# Mutating an antibody against a phage tail assembly protein

The target is a phage tail assembly protein: MEFKTKSGKKVVFKDVSIDEKDMLLDSTEYTYKEDGKTIDSLVMANSTITKWIRTGLDGDTSDEFLKTLSMGDRTDIFLALQEYILVGEEKASK

The starting antibody Fv, with VH and VL each numbered sequentially: VH: QVQLVQSGAELKKPGASVKLSCKASGYTFTDFFMSWVKQATGQGLEWIGEINIRKGKTYYNEKFKGRATLTADKSTSTAYMELRSLRSEDSAVYFCARSLFMYIMDIWGTGTTVTVSS VL: DIQMTQSPSSLSASVGDRVTITCKASDHDFYFLAWYQQKPGQAPRLLISGESYRPTGVPSRFSGSGTGKDYTLTISSLQPEDFATYYCQQSNGLRATFGGGTKVEIK

Structure prediction before any mutation:
């Protein structure tokens, strides 16, 4: 599936395998700051977003490509990719 | 089709407990988190907590920690929220909501009205 | 705690109007912002998440934007079914925090 960000970046979503989907779901964890109690949302989000993008995009997922994406681009790709992988071809309920 | 069907209205006295249910259908229950949200009459939305269905790990708003308990039964695709030591200010509609990563709630349940009165 | 301040708390508009609702965060240490629509007697509905992502099934007249602490939901041409209350919501990994809501009423 082709997806275009607000900034005009175009990416293609691949159909991930069951094993790839399970790996993404099993590896999603919160990261804590040094106090052991406060979640480091930026570190956790960046690592999770990168993992989903590398697994779910067809084509270039190198560090060089990812560096061309703004934070907004990465976030929007991640959310769209989550819907594609987890919801699949399911239509919106009426 | 994706649905979250919640249990019926509850009338409770102060000091009692309530356990609300949220039955999921139309999607793979263990692929998502489940959040719970409170809305008092005529008021805004307040997040209570979230459960990772796949791993069973729970996360709570500090205001509800110690009084709220989130659980899930994978075999029946049902999430639960128990709220203890009820007070009149707990009177509200309680929603379950299917969550994507980091509390983004894409599908919401029908809501359960809880009334706490003497 | 990050507080989300929505403005206005209510507004009156006509069908076809461009409507703008703002949400200001007390801090920028959060990762996701979302917008929800709620009609009377109904559950909220997700409209926008992330910078501008619109989930499948949400009409294209809804758009989100924002930088730092200041976020905007825009309805480009208000429709009769858009009269509702709108909530913003931040997520910082510890909790979700909702704004106070903006009620959009028919003029």
């Amino acid at each position: 599936m082709e997806f275009k960000t607000k900034s005009g970046k175009k990416v293609v979503f691949k159909d991930v395998s069951i094993d790839e989907k399970d790996m993404l779901l099993d590896s999603t964890e919160y990261t804590y700051k040094e106090d052991g109690k406060t979640i480091d949302s930026l570190v956790m989000a960046n690592s999770t977003i990168t993992k989903w993008i590398r697994t779910g995009l067809d084509g270039d997922t190198s560090d060089e490509f990812l560096k061309t994406l703004s934070m907004g681009d990465r976030t929007d790709i991640f959310l769209a990719l989550q819907e594609y992988i987890l919801v699949g071809e399911e239509k919106a309920s009426k | 089709q994706v649905q979250l069907v919640q249990s019926g209205a509850e009338l409770k006295k102060p000091g009692a407990s309530v356990k609300l249910s949220c039955k999921a259908s139309g999607y793979t229950f263990t692929d998502f988190f489940m959040s719970w949200v409170k809305q008092a009459t005529g008021q805004g939305l307040e997040w209570i907590g979230e459960i990772n269905i796949r791993k069973g790990k729970t996360y709570y708003n500090e205001k509800f920690k110690g009084r709220a308990t989130l659980t899930a039964d994978k075999s029946t695709s049902t999430a639960y929220m128990e709220l203890r030591s009820l007070r009149s200010e707990d009177s509200a509609v309680y929603f379950c909501a299917r969550s994507l990563f980091m509390y983004i709630m894409d599908i919401w349940g029908t809501g359960t009205t809880v009334t706490v009165s003497s | 705690d990050i507080q989300m301040t929505q403005s206005p708390s209510s507004l009156s508009a006509s069908v076809g109007d461009r409507v703008t609702i703002t949400c200001k965060a007390s801090d920028h240490d959060f990762y996701f912002l979302a917008w929800y629509q709620q009609k009377p007697g109904q559950a909220p509905r997700l409209l926008i998440s992330g910078e501008s992502y619109r989930p499948t099934g949400v009409p294209s007249r809804f758009s989100g934007s924002g930088t730092g602490k200041d976020y905007t939901l825009t309805i480009s041409s208000l429709q009769p079914e858009d009269f509702a209350t709108y909530y913003c919501q931040q997520s910082n990994g510890l909790r979700a925090t909702f704004g106070g809501g903006t009620k959009v009423e028919i003029k």

All structures and binding effects here are computed, not measured.

## VH D31K + R54K + VL N92D

What happens when VH gains two lysines and VL an aspartate? Predicted affinity falls. VH D31 forms a salt bridge with target K21, so a lysine there probably brings repulsion. VH K54 still pairs with target D22 and D26 but loses arginine's packing against L25. VL D92 loses the backbone hydrogen bond to target S41. The starting design remains the template, the best design so far, on which each step builds.

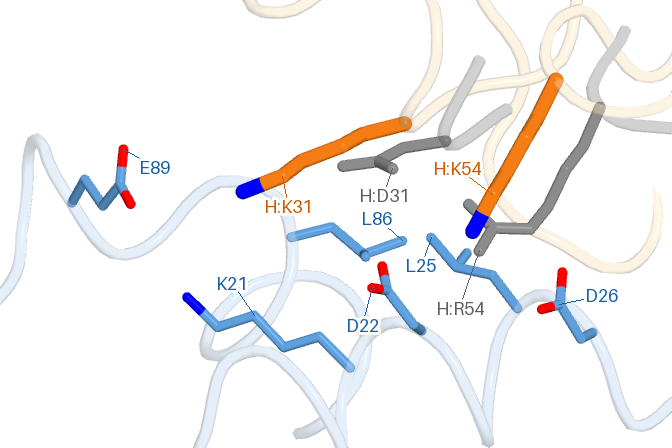
VH D31K + R54K near target K21, D22 and D26, with old side chains gray, new ones orange and target residues blue. Here and below, any dashes link polar atoms that lie close in one sampled model; only those that persist from model to model count as bonds in the text.

## VH G26H + R54Y + K55H

Can aromatic rings serve at these positions? By the model, binding becomes far less likely. No reliable complex emerges, so the new contacts are unknown. A plausible cause is removing the salt bridges from VH R54 and K55 to target D22, D26 and E29.

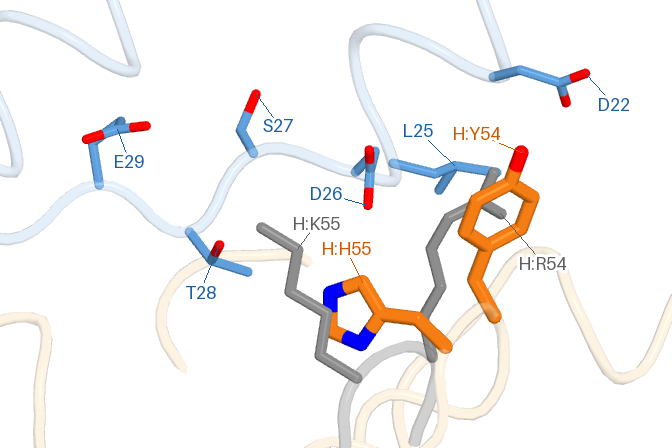
VH R54Y + K55H with target D22, D26 and E29.

## VH D31W + R54N + K55Y

What if three charged side chains become neutral? Predicted affinity falls steeply, and the model cannot place the antibody with confidence. Each original residue meets an opposite charge on the target, a pairing that rings and an amide presumably cannot replace.

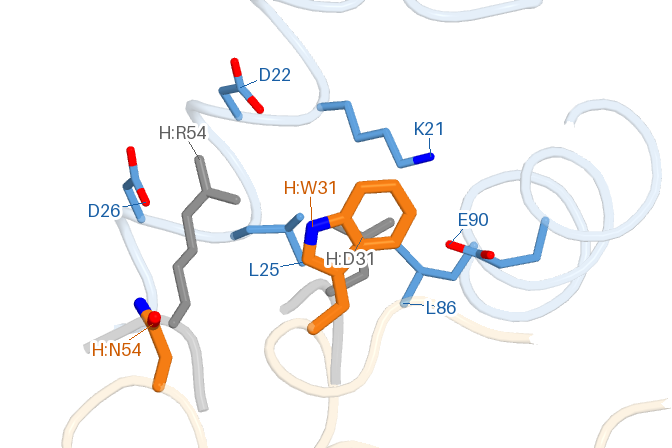
VH D31W + R54N with target K21, D22, L25 and D26.

## VH R54Q + L100I + VL D29E

How does a glutamine fare alongside two conservative mutations? The design is less likely to bind, by the model. VH I100 gains packing against target Q82, but VH Q54 loses the salt bridges to target D22 and D26, and VL E29 loses its pairing with target K33. Keeping a charge need not keep its contact.

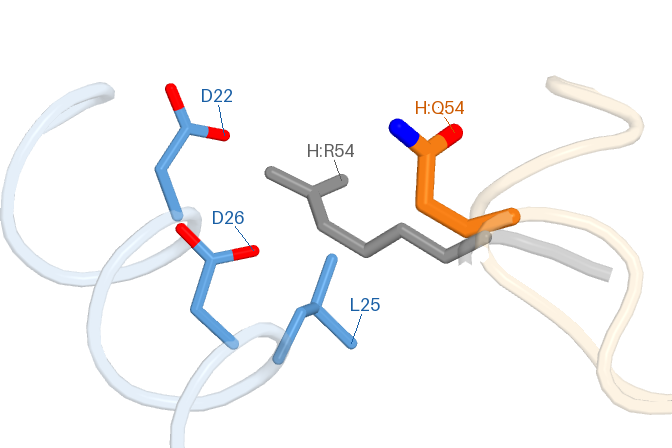
VH R54Q beside target D22, L25 and D26.

## VL F30Y

What does one added hydroxyl do? Predicted affinity rises. The phenylalanine has no stable contact, whereas the tyrosine rests against target S41 and M71 and hydrogen-bonds to T75. The hydroxyl may anchor the ring, outweighing contacts lost by neighboring VL Y31. This design becomes the template.

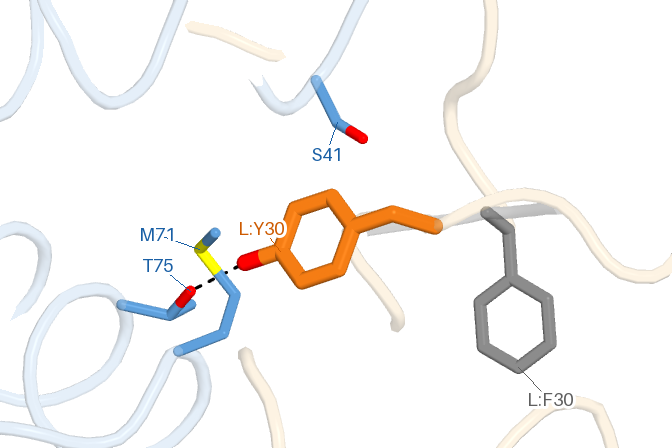
VL F30Y with target S41, M71 and T75.

## VH F101Q

Can an amide stand in for this ring? The model makes binding less likely. VH F101 nestles among target T28, E29, Y30, M44, T48 and F78. Glutamine keeps the backbone hydrogen bond to target Q82 but packs against only W52 and Q82. This partly hydrophobic pocket appears to prefer a broad aromatic surface.

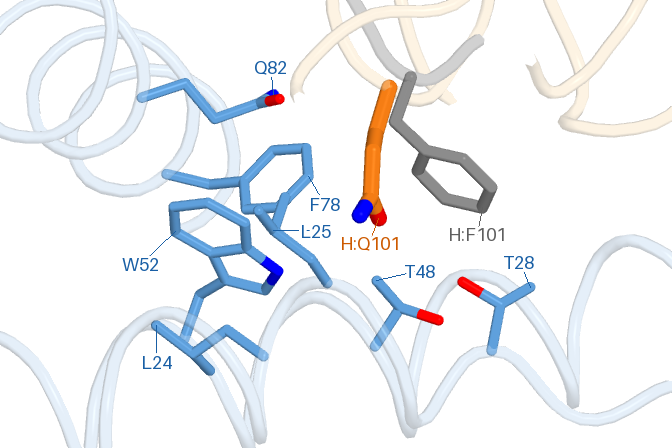
VH F101Q among target T28, T48, W52, F78 and Q82.

## VL F32Q + N92F + L94P

What if VL loses one ring, gains another and adds a proline? Predicted affinity rises, and all three mutations join the template. VL Q32 gives up packing against target I49 and F78 but hydrogen-bonds to T75, which VL F92 also contacts. VL P94 loses leucine's contacts with target Y32 and K37. Threonine offers both a hydroxyl and a methyl, so an amide and a ring may suit it, though no mutation is tested alone.

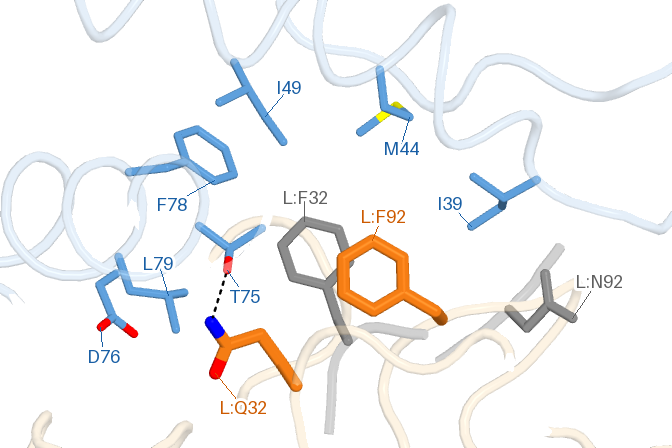
VL F32Q + N92F near target I39, T75 and L79.

## VH F33Y + Y103R + VL P94I

Does remodeling around the target's Y30 loop matter? Predicted affinity is essentially unchanged, so the template stays. VH R103 packs against target Y30 as the tyrosine does, while VH Y33 loses that contact. VL I94 gains packing and a backbone hydrogen bond with target K37. Gains and losses may cancel.

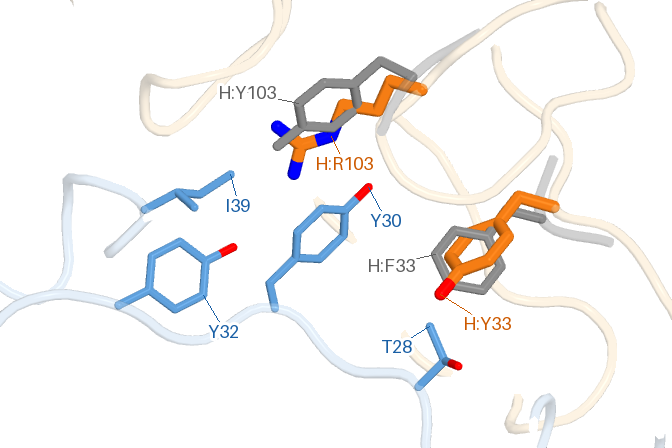
VH F33Y + Y103R near target T28, Y30 and Y32.

## VH E50K

What follows from reversing this charge? Predicted affinity falls. Both side chains pack against and hydrogen-bond to target Y30, so their own contacts do not explain it. The cost may be indirect, since VH M102 loses its hold on that same tyrosine.

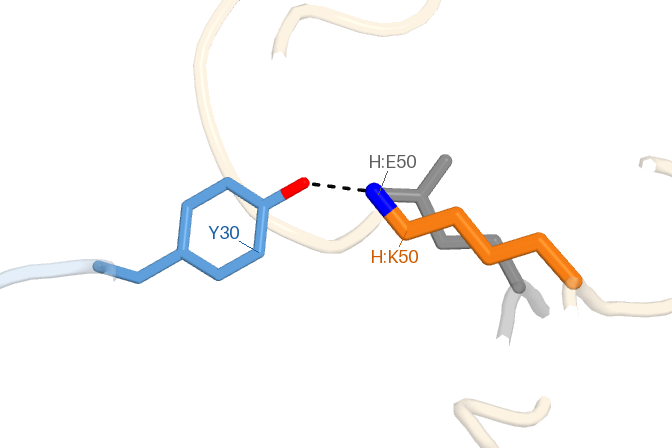
VH E50K beside target Y30.

## VH R54A + R98H + VL Y53F

Are two arginines and a hydroxyl dispensable? Without them, the model finds binding far less likely and offers no trustworthy structure. In the template, VH R54 pairs with target D22 and D26, VH R98 pairs with target E90, and VL Y53 leans on target E83. Removing the salt bridges is the likeliest cause.

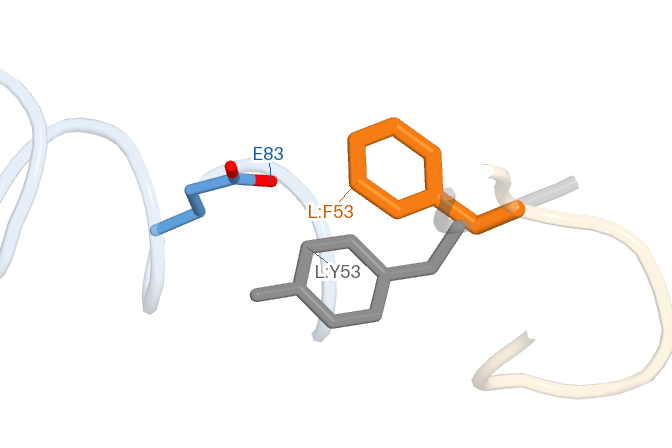
VL Y53F beside target E83.

## VH Y27F + K57F + D106W

How do more hydrophobic side chains fare at the edge? Predicted affinity falls. VH W106 gains packing against target E83, VH F27 still only grazes target E90, and VH F57 loses a faint contact with target E29. Packing lost elsewhere, on target Y30 and Y32, may contribute.

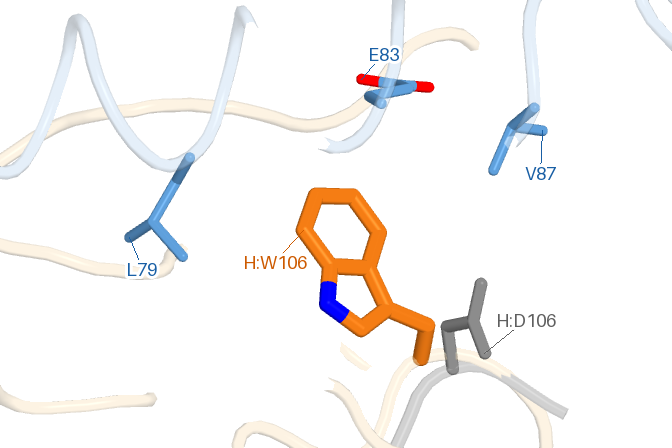
VH D106W near target L79, E83 and V87.

## VH Y27L + F32Y + R98S

What about changing the residues facing the target's C-terminal end? Predicted affinity falls sharply. VH L27 packs against target E90, and VH Y32 trades packing on target L86 for a hydrogen bond to its backbone. VH S98, however, loses the salt bridge to target E90. This again suggests that the arginine matters, without isolating it.

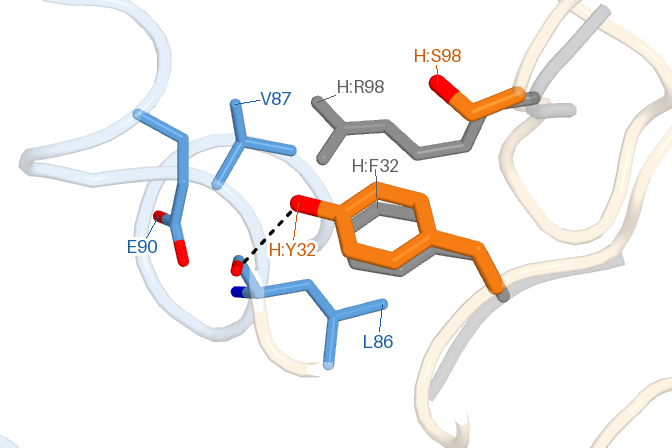
VH F32Y + R98S with target L86, V87 and E90.

## VH I104F

Does a larger hydrophobic residue make a difference here? By the model, binding is about as likely as before, and the template stays. Isoleucine only brushes target L79 and phenylalanine finds no lasting partner, so this side chain probably contributes little directly.

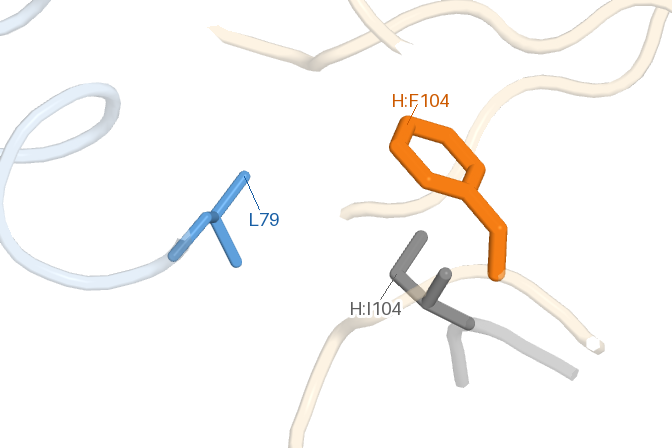
VH I104F near target L79.

## VH S99T + M102P + Y103R

What comes of reworking the third VH loop? Predicted affinity rises, giving a new template. VH P102 keeps methionine's packing against target Y30 and M44 but loses the backbone hydrogen bond to Y30. VH R103 only skims the target ring that its predecessor packs against, and VH position 99 still has no stable contact.

These contacts do not explain the gain. Proline may stiffen the loop, or new contacts from VL E51 and S52 to target G72 and D76 may help, but the credit belongs to the mutations as a set.

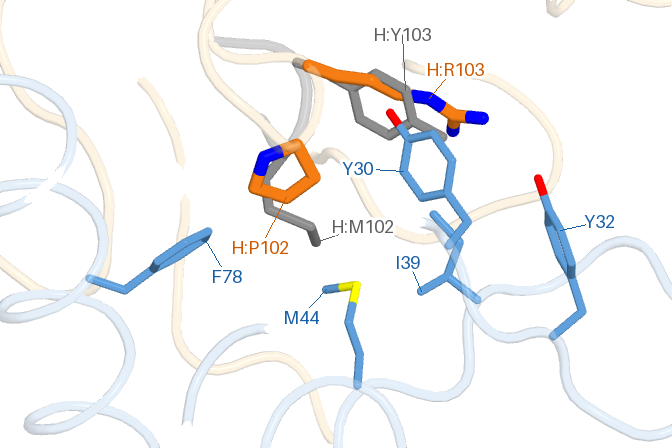
VH M102P + Y103R near target Y30, I39 and M44.

## VH Y59E + R103P + VL G50I

What do an acid, another proline and a bulky replacement for glycine bring? Binding is far less likely, by the model. VH E59 exchanges packing on target Y30 for a hydrogen bond to Y32. VL I50 presses against target L79 and A80, the antibody shifts, and VH F101 loses target T48. The glycine site may have too little room for isoleucine.

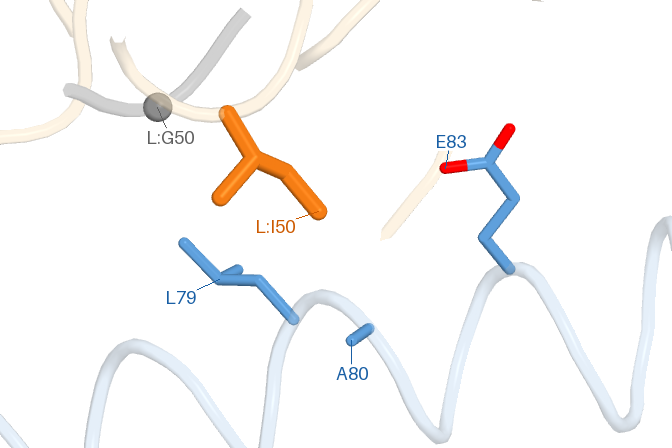
VL G50I near target L79, A80 and E83, with the old antibody laid onto the new pose.

## VH Y27F + VL Y30N + Y53L

What if three tyrosines are replaced? Predicted affinity holds roughly level, and the template is kept. VH F27 retains packing against target E90, and VL L53 against target F3, D76, L79 and A80, though hydrogen bonds to target E83 disappear. In this template VL Y30 only grazes target T38, which may explain why an asparagine with no stable contact is tolerated.

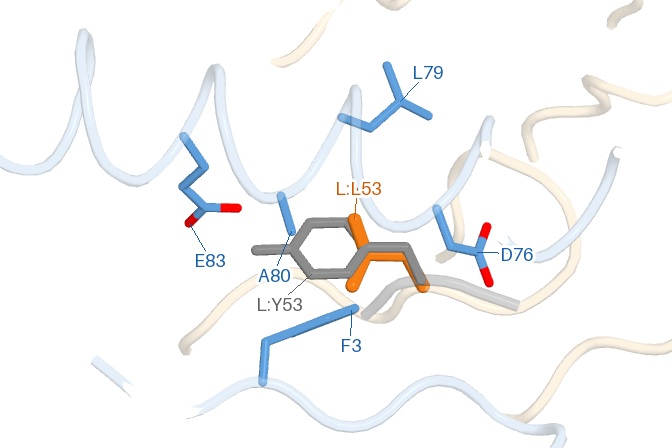
VL Y53L among target F3, D76, L79, A80 and E83.

## What the target wants from a binder

The best design carries VH S99T + M102P + Y103R and VL F30Y + F32Q + N92F + L94P. Its complex is confidently modeled, and its predicted affinity is far above that of the starting antibody.

Its sequence is: VH: QVQLVQSGAELKKPGASVKLSCKASGYTFTDFFMSWVKQATGQGLEWIGEINIRKGKTYYNEKFKGRATLTADKSTSTAYMELRSLRSEDSAVYFCARTLFPRIMDIWGTGTTVTVSS VL: DIQMTQSPSSLSASVGDRVTITCKASDHDYYQLAWYQQKPGQAPRLLISGESYRPTGVPSRFSGSGTGKDYTLTISSLQPEDFATYYCQQSFGPRATFGGGTKVEIK

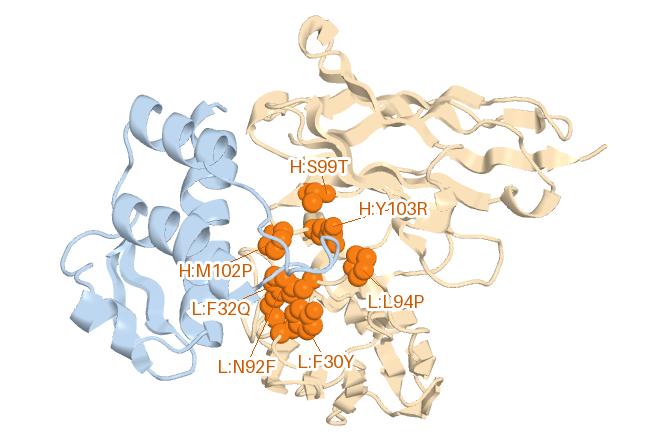
The whole final complex, with the target pale blue, the antibody pale orange and side chains that differ from the start as orange spheres.

The predictions favor an aromatic center with matched charges around it. The ring of VH F101 sits among target Y30, M44, T48 and F78, while VH E50, Y59 and P102 also engage target Y30. Arginine is favored at VH 54, facing target D22 and D26, and at VH 98, facing target E90, as is an acid at VH 31, facing target K21. These three preferences are inferred from combined mutations.

On VL, the predictions favor tyrosine over phenylalanine at position 30, at least in the starting context, and Q32, F92 and P94 as a group. At VL 53, hydrophobic packing seems to matter more than the hydroxyl.

They disfavor removing the VH salt bridges, making VH F101 polar, reversing the charge of VH E50 and, more tentatively, adding bulk at VL G50.